# Reshaping a minibinder against a Knr4/Smi1-like protein

The surface this binder covers is a stretch of short strands and loops on a Knr4/Smi1-like domain-containing protein from Pseudoduganella lutea. It mixes small hydrophobic side chains with serines, exposed backbone and acidic residues. The 93-residue minibinder meets it mainly with four strands.

Target sequence: MPNDMKFSSPDRKITESDINSVEATIGLLFPSVLRRQYLQSNGGVPEPYVYEDACIDTVVCEFIPIISDRGRCTAVSMYQNLVLDKGIVFLSYFPFAIDGGGDYFFADCSTEIAEVSFFSGELRSLIPLSIGISEFWMKLKPE

Starting binder: GRLRIRPRKSFDANVVYIFVRAQRTGEGAEYRYVEAVRDAIAELLERGEVRAPLLGQHVFESDDEVILSVKLKVPRADLERSVAVLRARLEAQ

Co-folded model of the target and the binder:
Amino acid sequence: MPNDMKFSSPDRKITESDINSVEATIGLLFPSVLRRQYLQSNGGVPEPYVYEDACIDTVVCEFIPIISDRGRCTAVSMYQNLVLDKGIVFLSYFPFAIDGGGDYFFADCSTEIAEVSFFSGELRSLIPLSIGISEFWMKLKPE
Amino acid sequence: GRLRIRPRKSFDANVVYIFVRAQRTGEGAEYRYVEAVRDAIAELLERGEVRAPLLGQHVFESDDEVILSVKLKVPRADLERSVAVLRARLEAQ
Repeated sequence: MPNDMKFSSPDRKITESDINSVEATIGLLFPSVLRRQYLQSNGGVPEPYVYEDACIDTVVCEFIPIISDRGRCTAVSMYQNLVLDKGIVFLSYFPFAIDGGGDYFFADCSTEIAEVSFFSGELRSLIPLSIGISEFWMKLKPE
Repeated sequence: GRLRIRPRKSFDANVVYIFVRAQRTGEGAEYRYVEAVRDAIAELLERGEVRAPLLGQHVFESDDEVILSVKLKVPRADLERSVAVLRARLEAQ
């Protein structure tokens, strides 16, 4: 049975035009599955929030908004810093969520399923989860 | 506010997540509470009362809530004692 994921405290609602502008700014096209997520919920705190598989065991603190009315850093600025400036992952990887320790989940936007990887600050390396973002959402579970 | 301390037993074995969720009251009391919890964790680590590297932390803020999340690496032998110490100290906040 798929989990019934909900977001509390999402950021401002955004439009297709907002997303198109973001894509133009960063030079990256979002797979439709990721685009749909931003249209449904621009960031927010997931419920359920535990991610556990054979590779990692962590909690998701938030999904990151791509545009914000809260005066905070967005996934766009994080992409510019982590990917374009620091080069910690390939250019097609976009940060979409932050774990309970401040480490990032990335979606590979060169794939139709937006394959998910987790960057471990402890290991300083990218851990592929070998699932798309829709399956990632469905695997989130309560405590 | 709500305090959750969740030991996660995985192949990394000894990760403890501390998850503090405080509803906004309009006067910043939630910020002071979250800051007090963060300071209490730092104090326990500094004094060696909880022997764990801090793997990282994150703060989420909105008009409705503030959330602190902290990730500690606690040796498996110390897990139950460390969780008990954390719970006692942080619930006093």

All structures and binding effects here are computed, not measured. Each mutant is built on the best binder so far, called the parent, and compared with it.

## The binder's strands and their flanks

With F11Y and F60W, the modelled complex seems much more loosely bound. In the parent, Phe11 rests on the target's Cys55, and Phe60 on its Ser9, Val45 and Glu62. The mutant cannot be placed reliably. The larger rings may fit poorly, but either could be responsible.

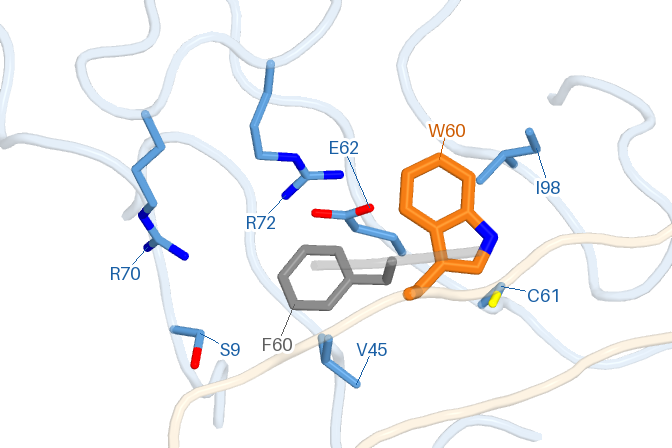
F60W near the target's Ser9, Val45 and Glu62, with the old side chain gray, the new one orange and target residues blue. Here and below, any dashes link polar atoms that lie close in one sampled model; the text counts only contacts that most of the models share.

A92P is likely a large setback. Ala92, in the binder's second helix, has no lasting contact with the target, yet the binding pose becomes uncertain. Proline lacks the backbone NH that a helix uses and may disturb the fold.

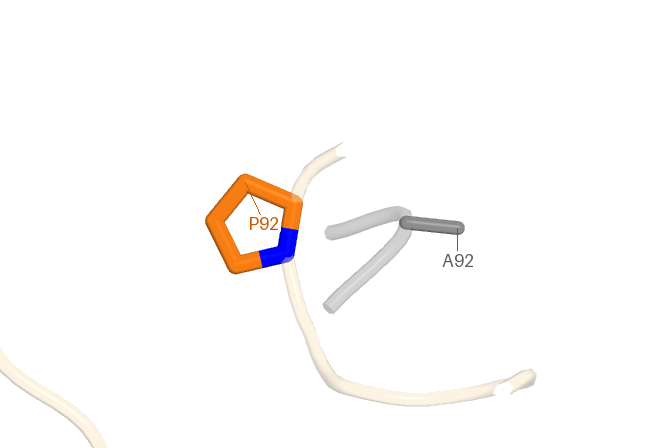
A92P laid onto the parent's pose, with no target residue close enough to draw.

Next to the parent, the I67L mutant is predicted to bind far worse. Ile67, on the fourth strand, sits against the target's Val45, whereas leucine leans on its Cys61. New packing of binder Phe19 on target Tyr49 does not compensate. Isoleucine's branch near the backbone probably suits both the strand and this spot.

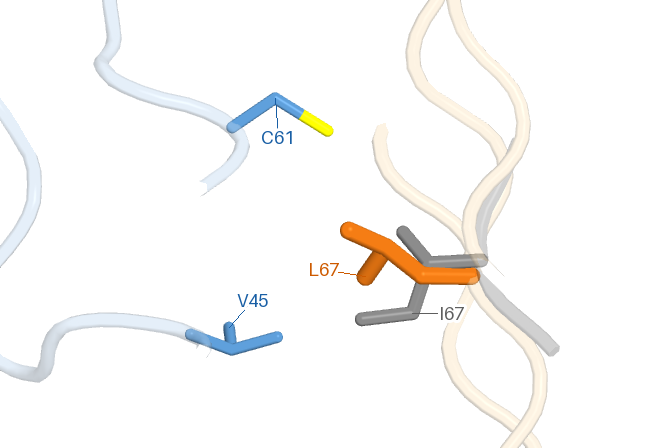
I67L beside the target's Val45 and Cys61.

With L55N and D64N, predicted binding is much looser. Leu55 lies against the target's Glu122, a contact the polar asparagine gives up, while loop residue 64 stays peripheral. The binder shifts and loses hydrogen bonds to the target's Ser8, Thr58 and Gly101, though neither mutation can be singled out.

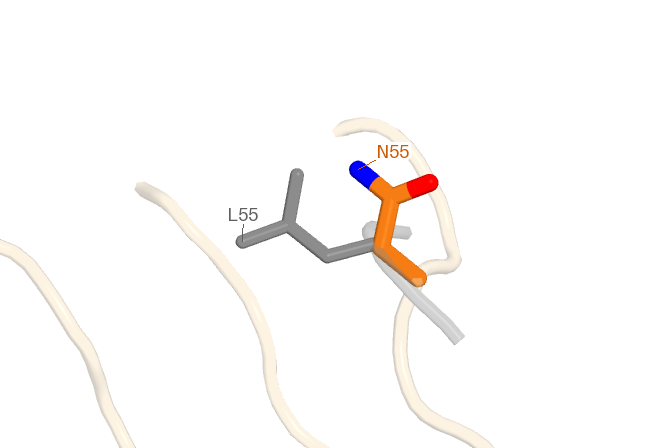
L55N with the parent laid onto the new pose, and no target residue close enough to draw.

## Around the target's Gly100 and Ser8

Combining R6A and S69L is likely a major setback. Binder Arg6 forms a salt bridge with target Glu143 and a hydrogen bond with Tyr49, while binder Ser69 bonds to the backbone of target Gly100. Neither new side chain can make such bonds, and no dependable pose emerges.

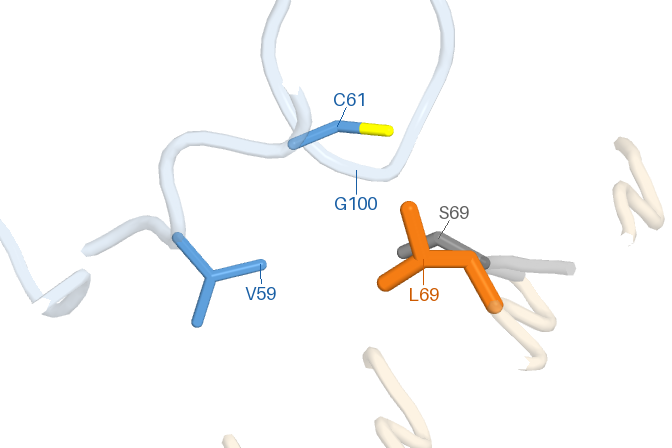
S69L near the target's Val59, Cys61 and Gly100.

Against the parent, R21K is expected to bind much worse. Arg21, on the second strand, hydrogen-bonds to the target's Ser8, and with lysine the binder's placement is unclear. The charge is unchanged, so arginine's reach or broad bonding group may be what counts.

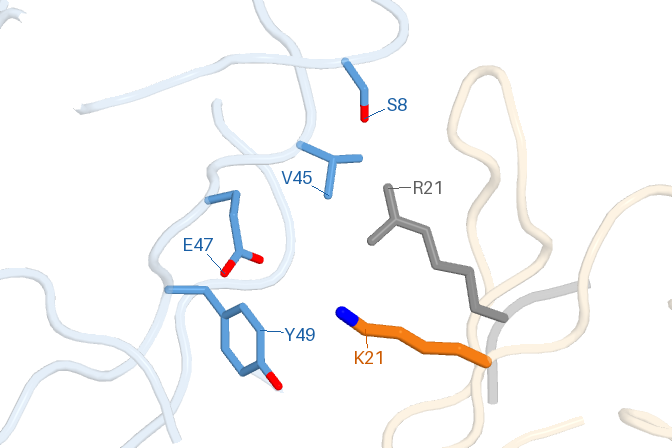
R21K near the target's Ser8, Val45, Glu47 and Tyr49.

With S69Q, the modelled complex seems far less tightly bound. Serine's small hydroxyl tucks against the target's Gly100, and glutamine, although also polar, yields no reliable pose. Together with the earlier leucine, this suggests there is little room here.

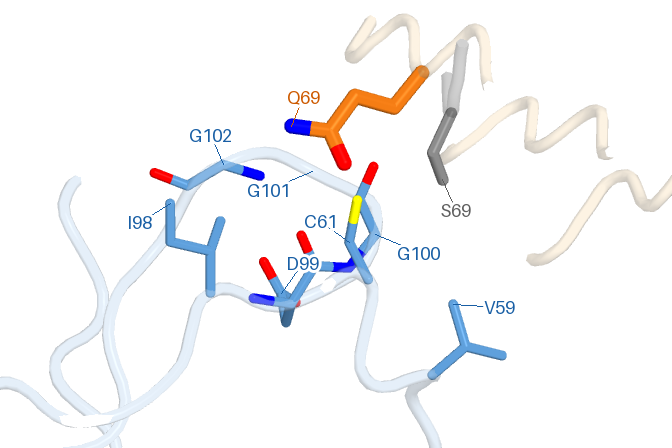
S69Q near the target's Val59, Cys61 and Ile98 to Gly102.

F60Y with V70L is likely a large step back. Tyr60 keeps the packing on the target's Val45 and Glu62, and trades packing on Ser9 for a hydrogen bond to its backbone. Binder residue 70 only grazes target Gly100 before and after. The contacts do not explain the drop or show which mutation causes it.

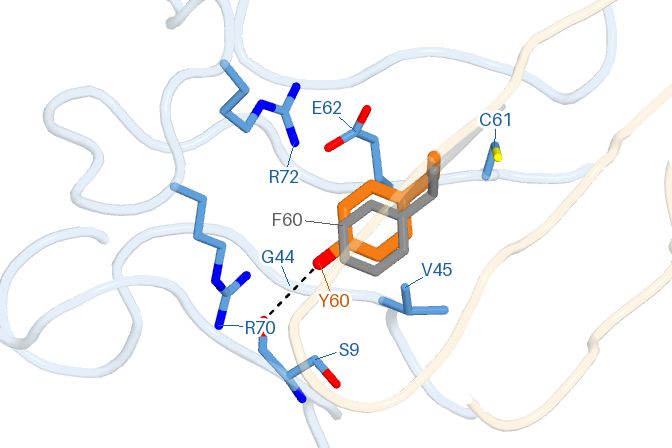
F60Y among the target's Ser9, Val45, Glu62 and Arg72.

Compared with the parent, Q57T has far weaker predicted binding. Gln57, on the third strand, pairs backbone to backbone with the target's Gly101. Threonine could in principle do the same, but the pose becomes uncertain, perhaps because its branched side chain crowds this close approach.

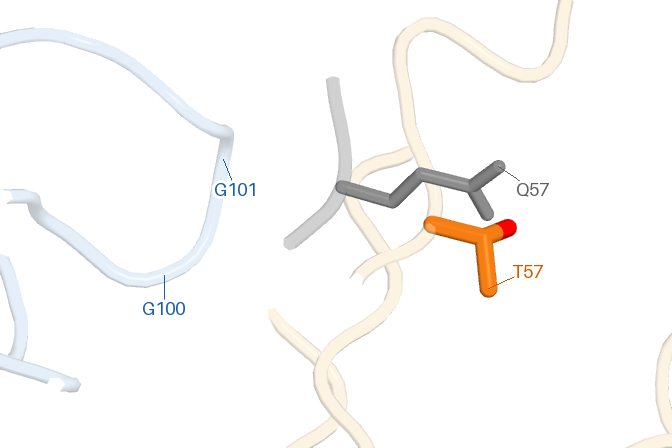
Q57T beside the target's Gly100 and Gly101.

## Along the edges of the binder's sheet

With V15P and E61A, the computed complex seems much looser. Val15 has no regular contact and Glu61 only brushes the target's Arg70, yet the mutant finds no convincing pose. Proline may disrupt the second strand, although the lost negative charge could also matter.

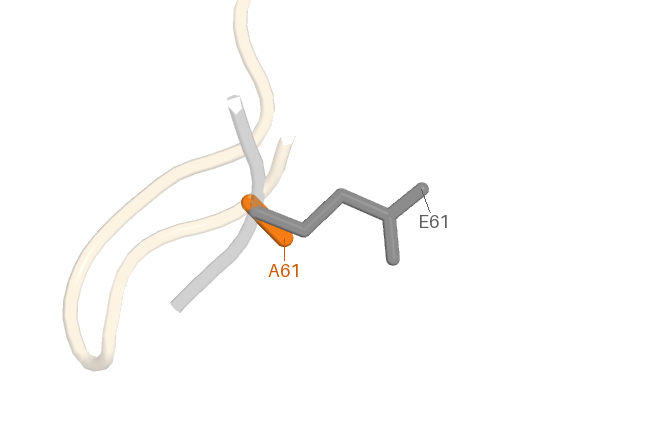
E61A laid onto the parent's pose, with no target residue close enough to draw.

Y17L with K73V is likely a setback. Tyr17 hydrogen-bonds to the target's Thr58 and packs on Thr58 and Val59, whereas leucine only packs, on Thr58 and Gly100. Val73 touches target Glu122 but cannot keep lysine's salt bridge. The binder shifts, and either lost polar link may contribute.

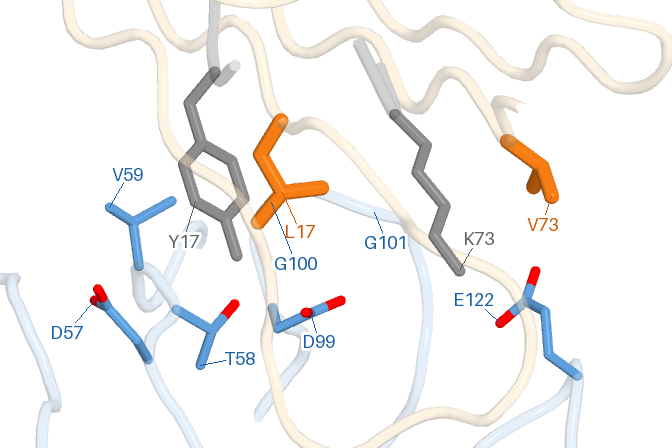
Y17L and K73V near the target's Thr58, Val59, Gly100 and Glu122.

Next to the parent, the R8Y and E65S mutant is predicted to bind far worse. Arg8 forms a salt bridge with the target's Asp57, and Glu65 hydrogen-bonds to its Ser8 and Ser9. Tyrosine has no charge and serine may be too short. No trustworthy pose remains to tell these effects apart.

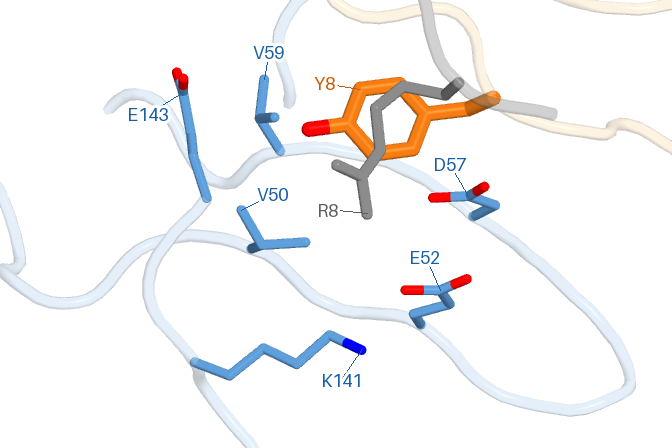
R8Y near the target's Val50, Glu52, Asp57 and Glu143.

With K9Q and E65H, modelled binding is much looser. Binder residue 9 loses its faint contact with target Asp57, and His65 only skims target Ser8 as the pose shifts. The missing bonds to the two serines are a plausible cause, though the mutations are not tested separately.

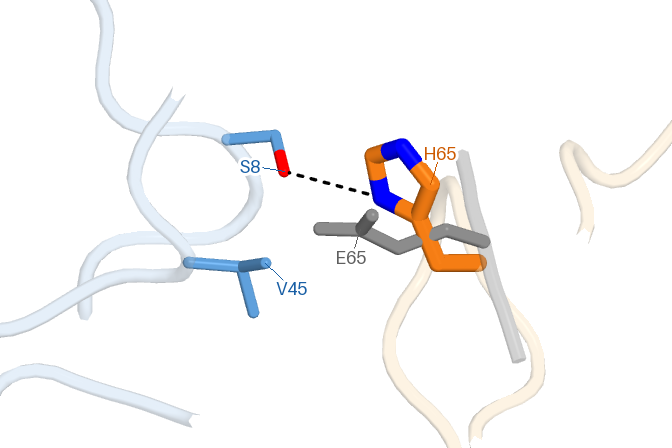
E65H near the target's Ser8 and Val45, with the parent laid onto the new pose.

## Near the target's Arg70, Asp57 and Ser9

K9R with D63P is likely an improvement. Arg9, like the lysine, hardly touches the target's Asp57, but Pro63 packs on its Arg70, where aspartate made no lasting contact. Binder Arg6 also gains packing on target Val50, and binder Asp12 no longer sits by the like-charged target Glu122. Proline may steady the loop between the third and fourth strands, but the credit belongs to the pair. Both mutations enter the parent.

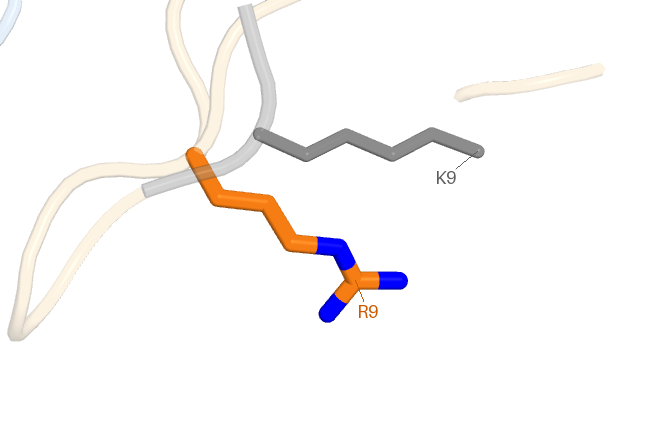
K9R, with no target residue close enough to draw.

Against this new parent, F60A is predicted to bind far worse. Alanine keeps contact with the target's Glu62 but not its Ser9 or Val45, and binder Arg21 loses its bond to target Ser8. This single mutation suggests that the ring fills an important space. The tryptophan and tyrosine mutants, each carrying a second change, are consistent with a close fit for phenylalanine.

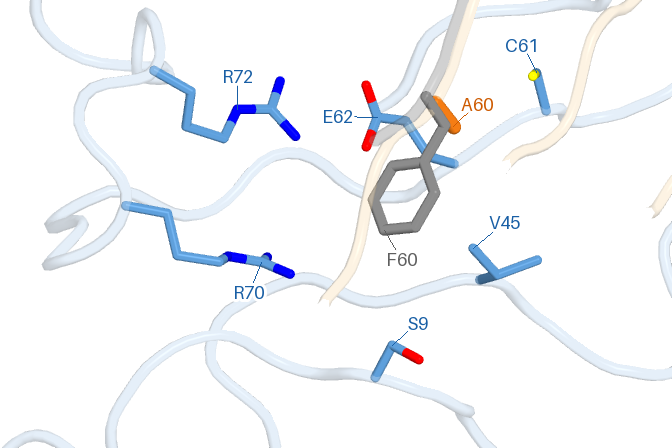
F60A near the target's Ser9, Val45 and Glu62.

With Q23V, the modelled complex seems much more tightly bound. Neither glutamine nor valine holds a contact with the target, so the effect appears indirect. Valine favors strands and may settle the binder's sheet. Binder Arg8 gains a salt bridge to target Glu143, and binder Arg9 gains hydrogen bonds to target Asp53 and Asp57, while binder Tyr17 releases target Asp57 and Thr58. This mutant becomes the parent.

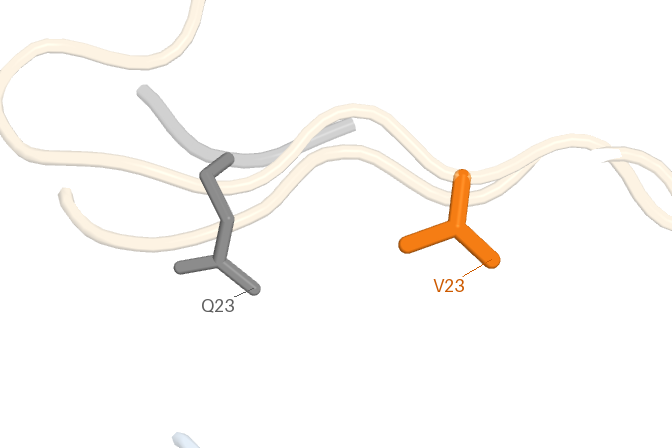
Q23V with the previous parent laid onto the new pose, and no target residue close enough to draw.

E65Q is likely a wash. Glutamine keeps glutamate's hydrogen bonds to the target's Ser8 and Ser9, and binder Asp64 adds one to Ser9. Length and hydrogen bonding seem to matter more than charge, which also fits the serine and histidine mutants. The parent keeps Glu65.

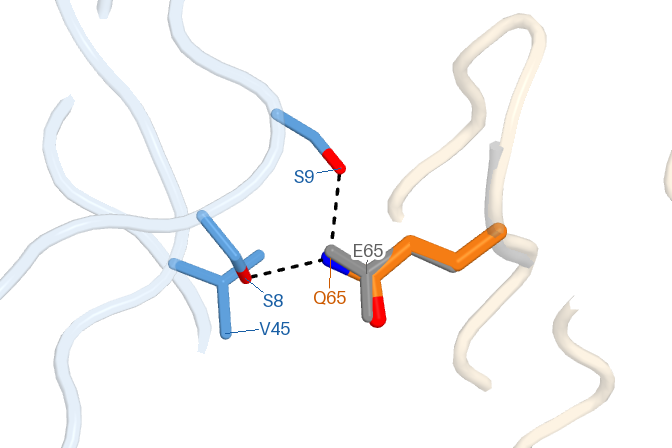
E65Q beside the target's Ser8, Ser9 and Val45.

## The interface as a whole

The best design carries K9R, Q23V and D63P. It has a confidently modelled interface and is predicted to bind far better than the starting binder.

Final binder: GRLRIRPRRSFDANVVYIFVRAVRTGEGAEYRYVEAVRDAIAELLERGEVRAPLLGQHVFESPDEVILSVKLKVPRADLERSVAVLRARLEAQ

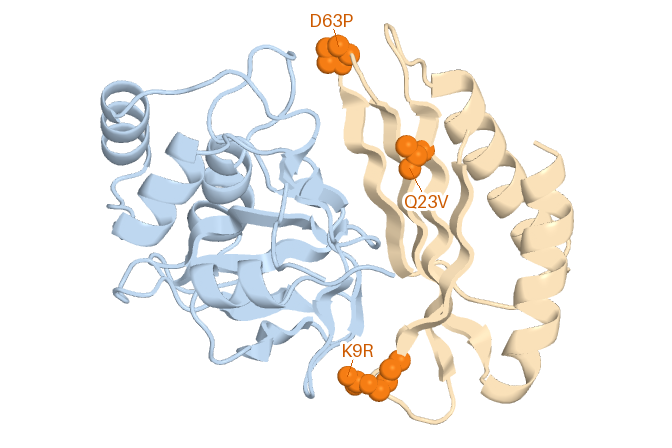
The final complex, with the target pale blue, the binder pale orange and the changed side chains as orange spheres.

The predictions favor a binder with Phe60 and Ile67 against the target's Val45, a small Ser69 at its Gly100, and Gln57 pairing with its Gly101 backbone. Binder position 65 suits glutamate or glutamine, both able to reach the target's two serines. Arg21, which now packs on target Tyr49, is preferred over lysine.

Positive side chains meet the target's acidic residues, with Arg6, Arg8 and Arg9 around Asp57 and Glu143, and Lys73 at Glu122, though none of these is tested alone. Binder Phe11 lies on target Ile56, Leu123 and Ile127, and binder Phe19 on target Thr58 and Val59. Valine is favored at binder position 23 despite making no direct contact, as is Pro63 when paired with Arg9.

The predictions argue against bulk at binder position 69, a missing ring at 60, seemingly mild swaps at 21, 57 and 67, and proline in the helix or, less certainly, within a strand.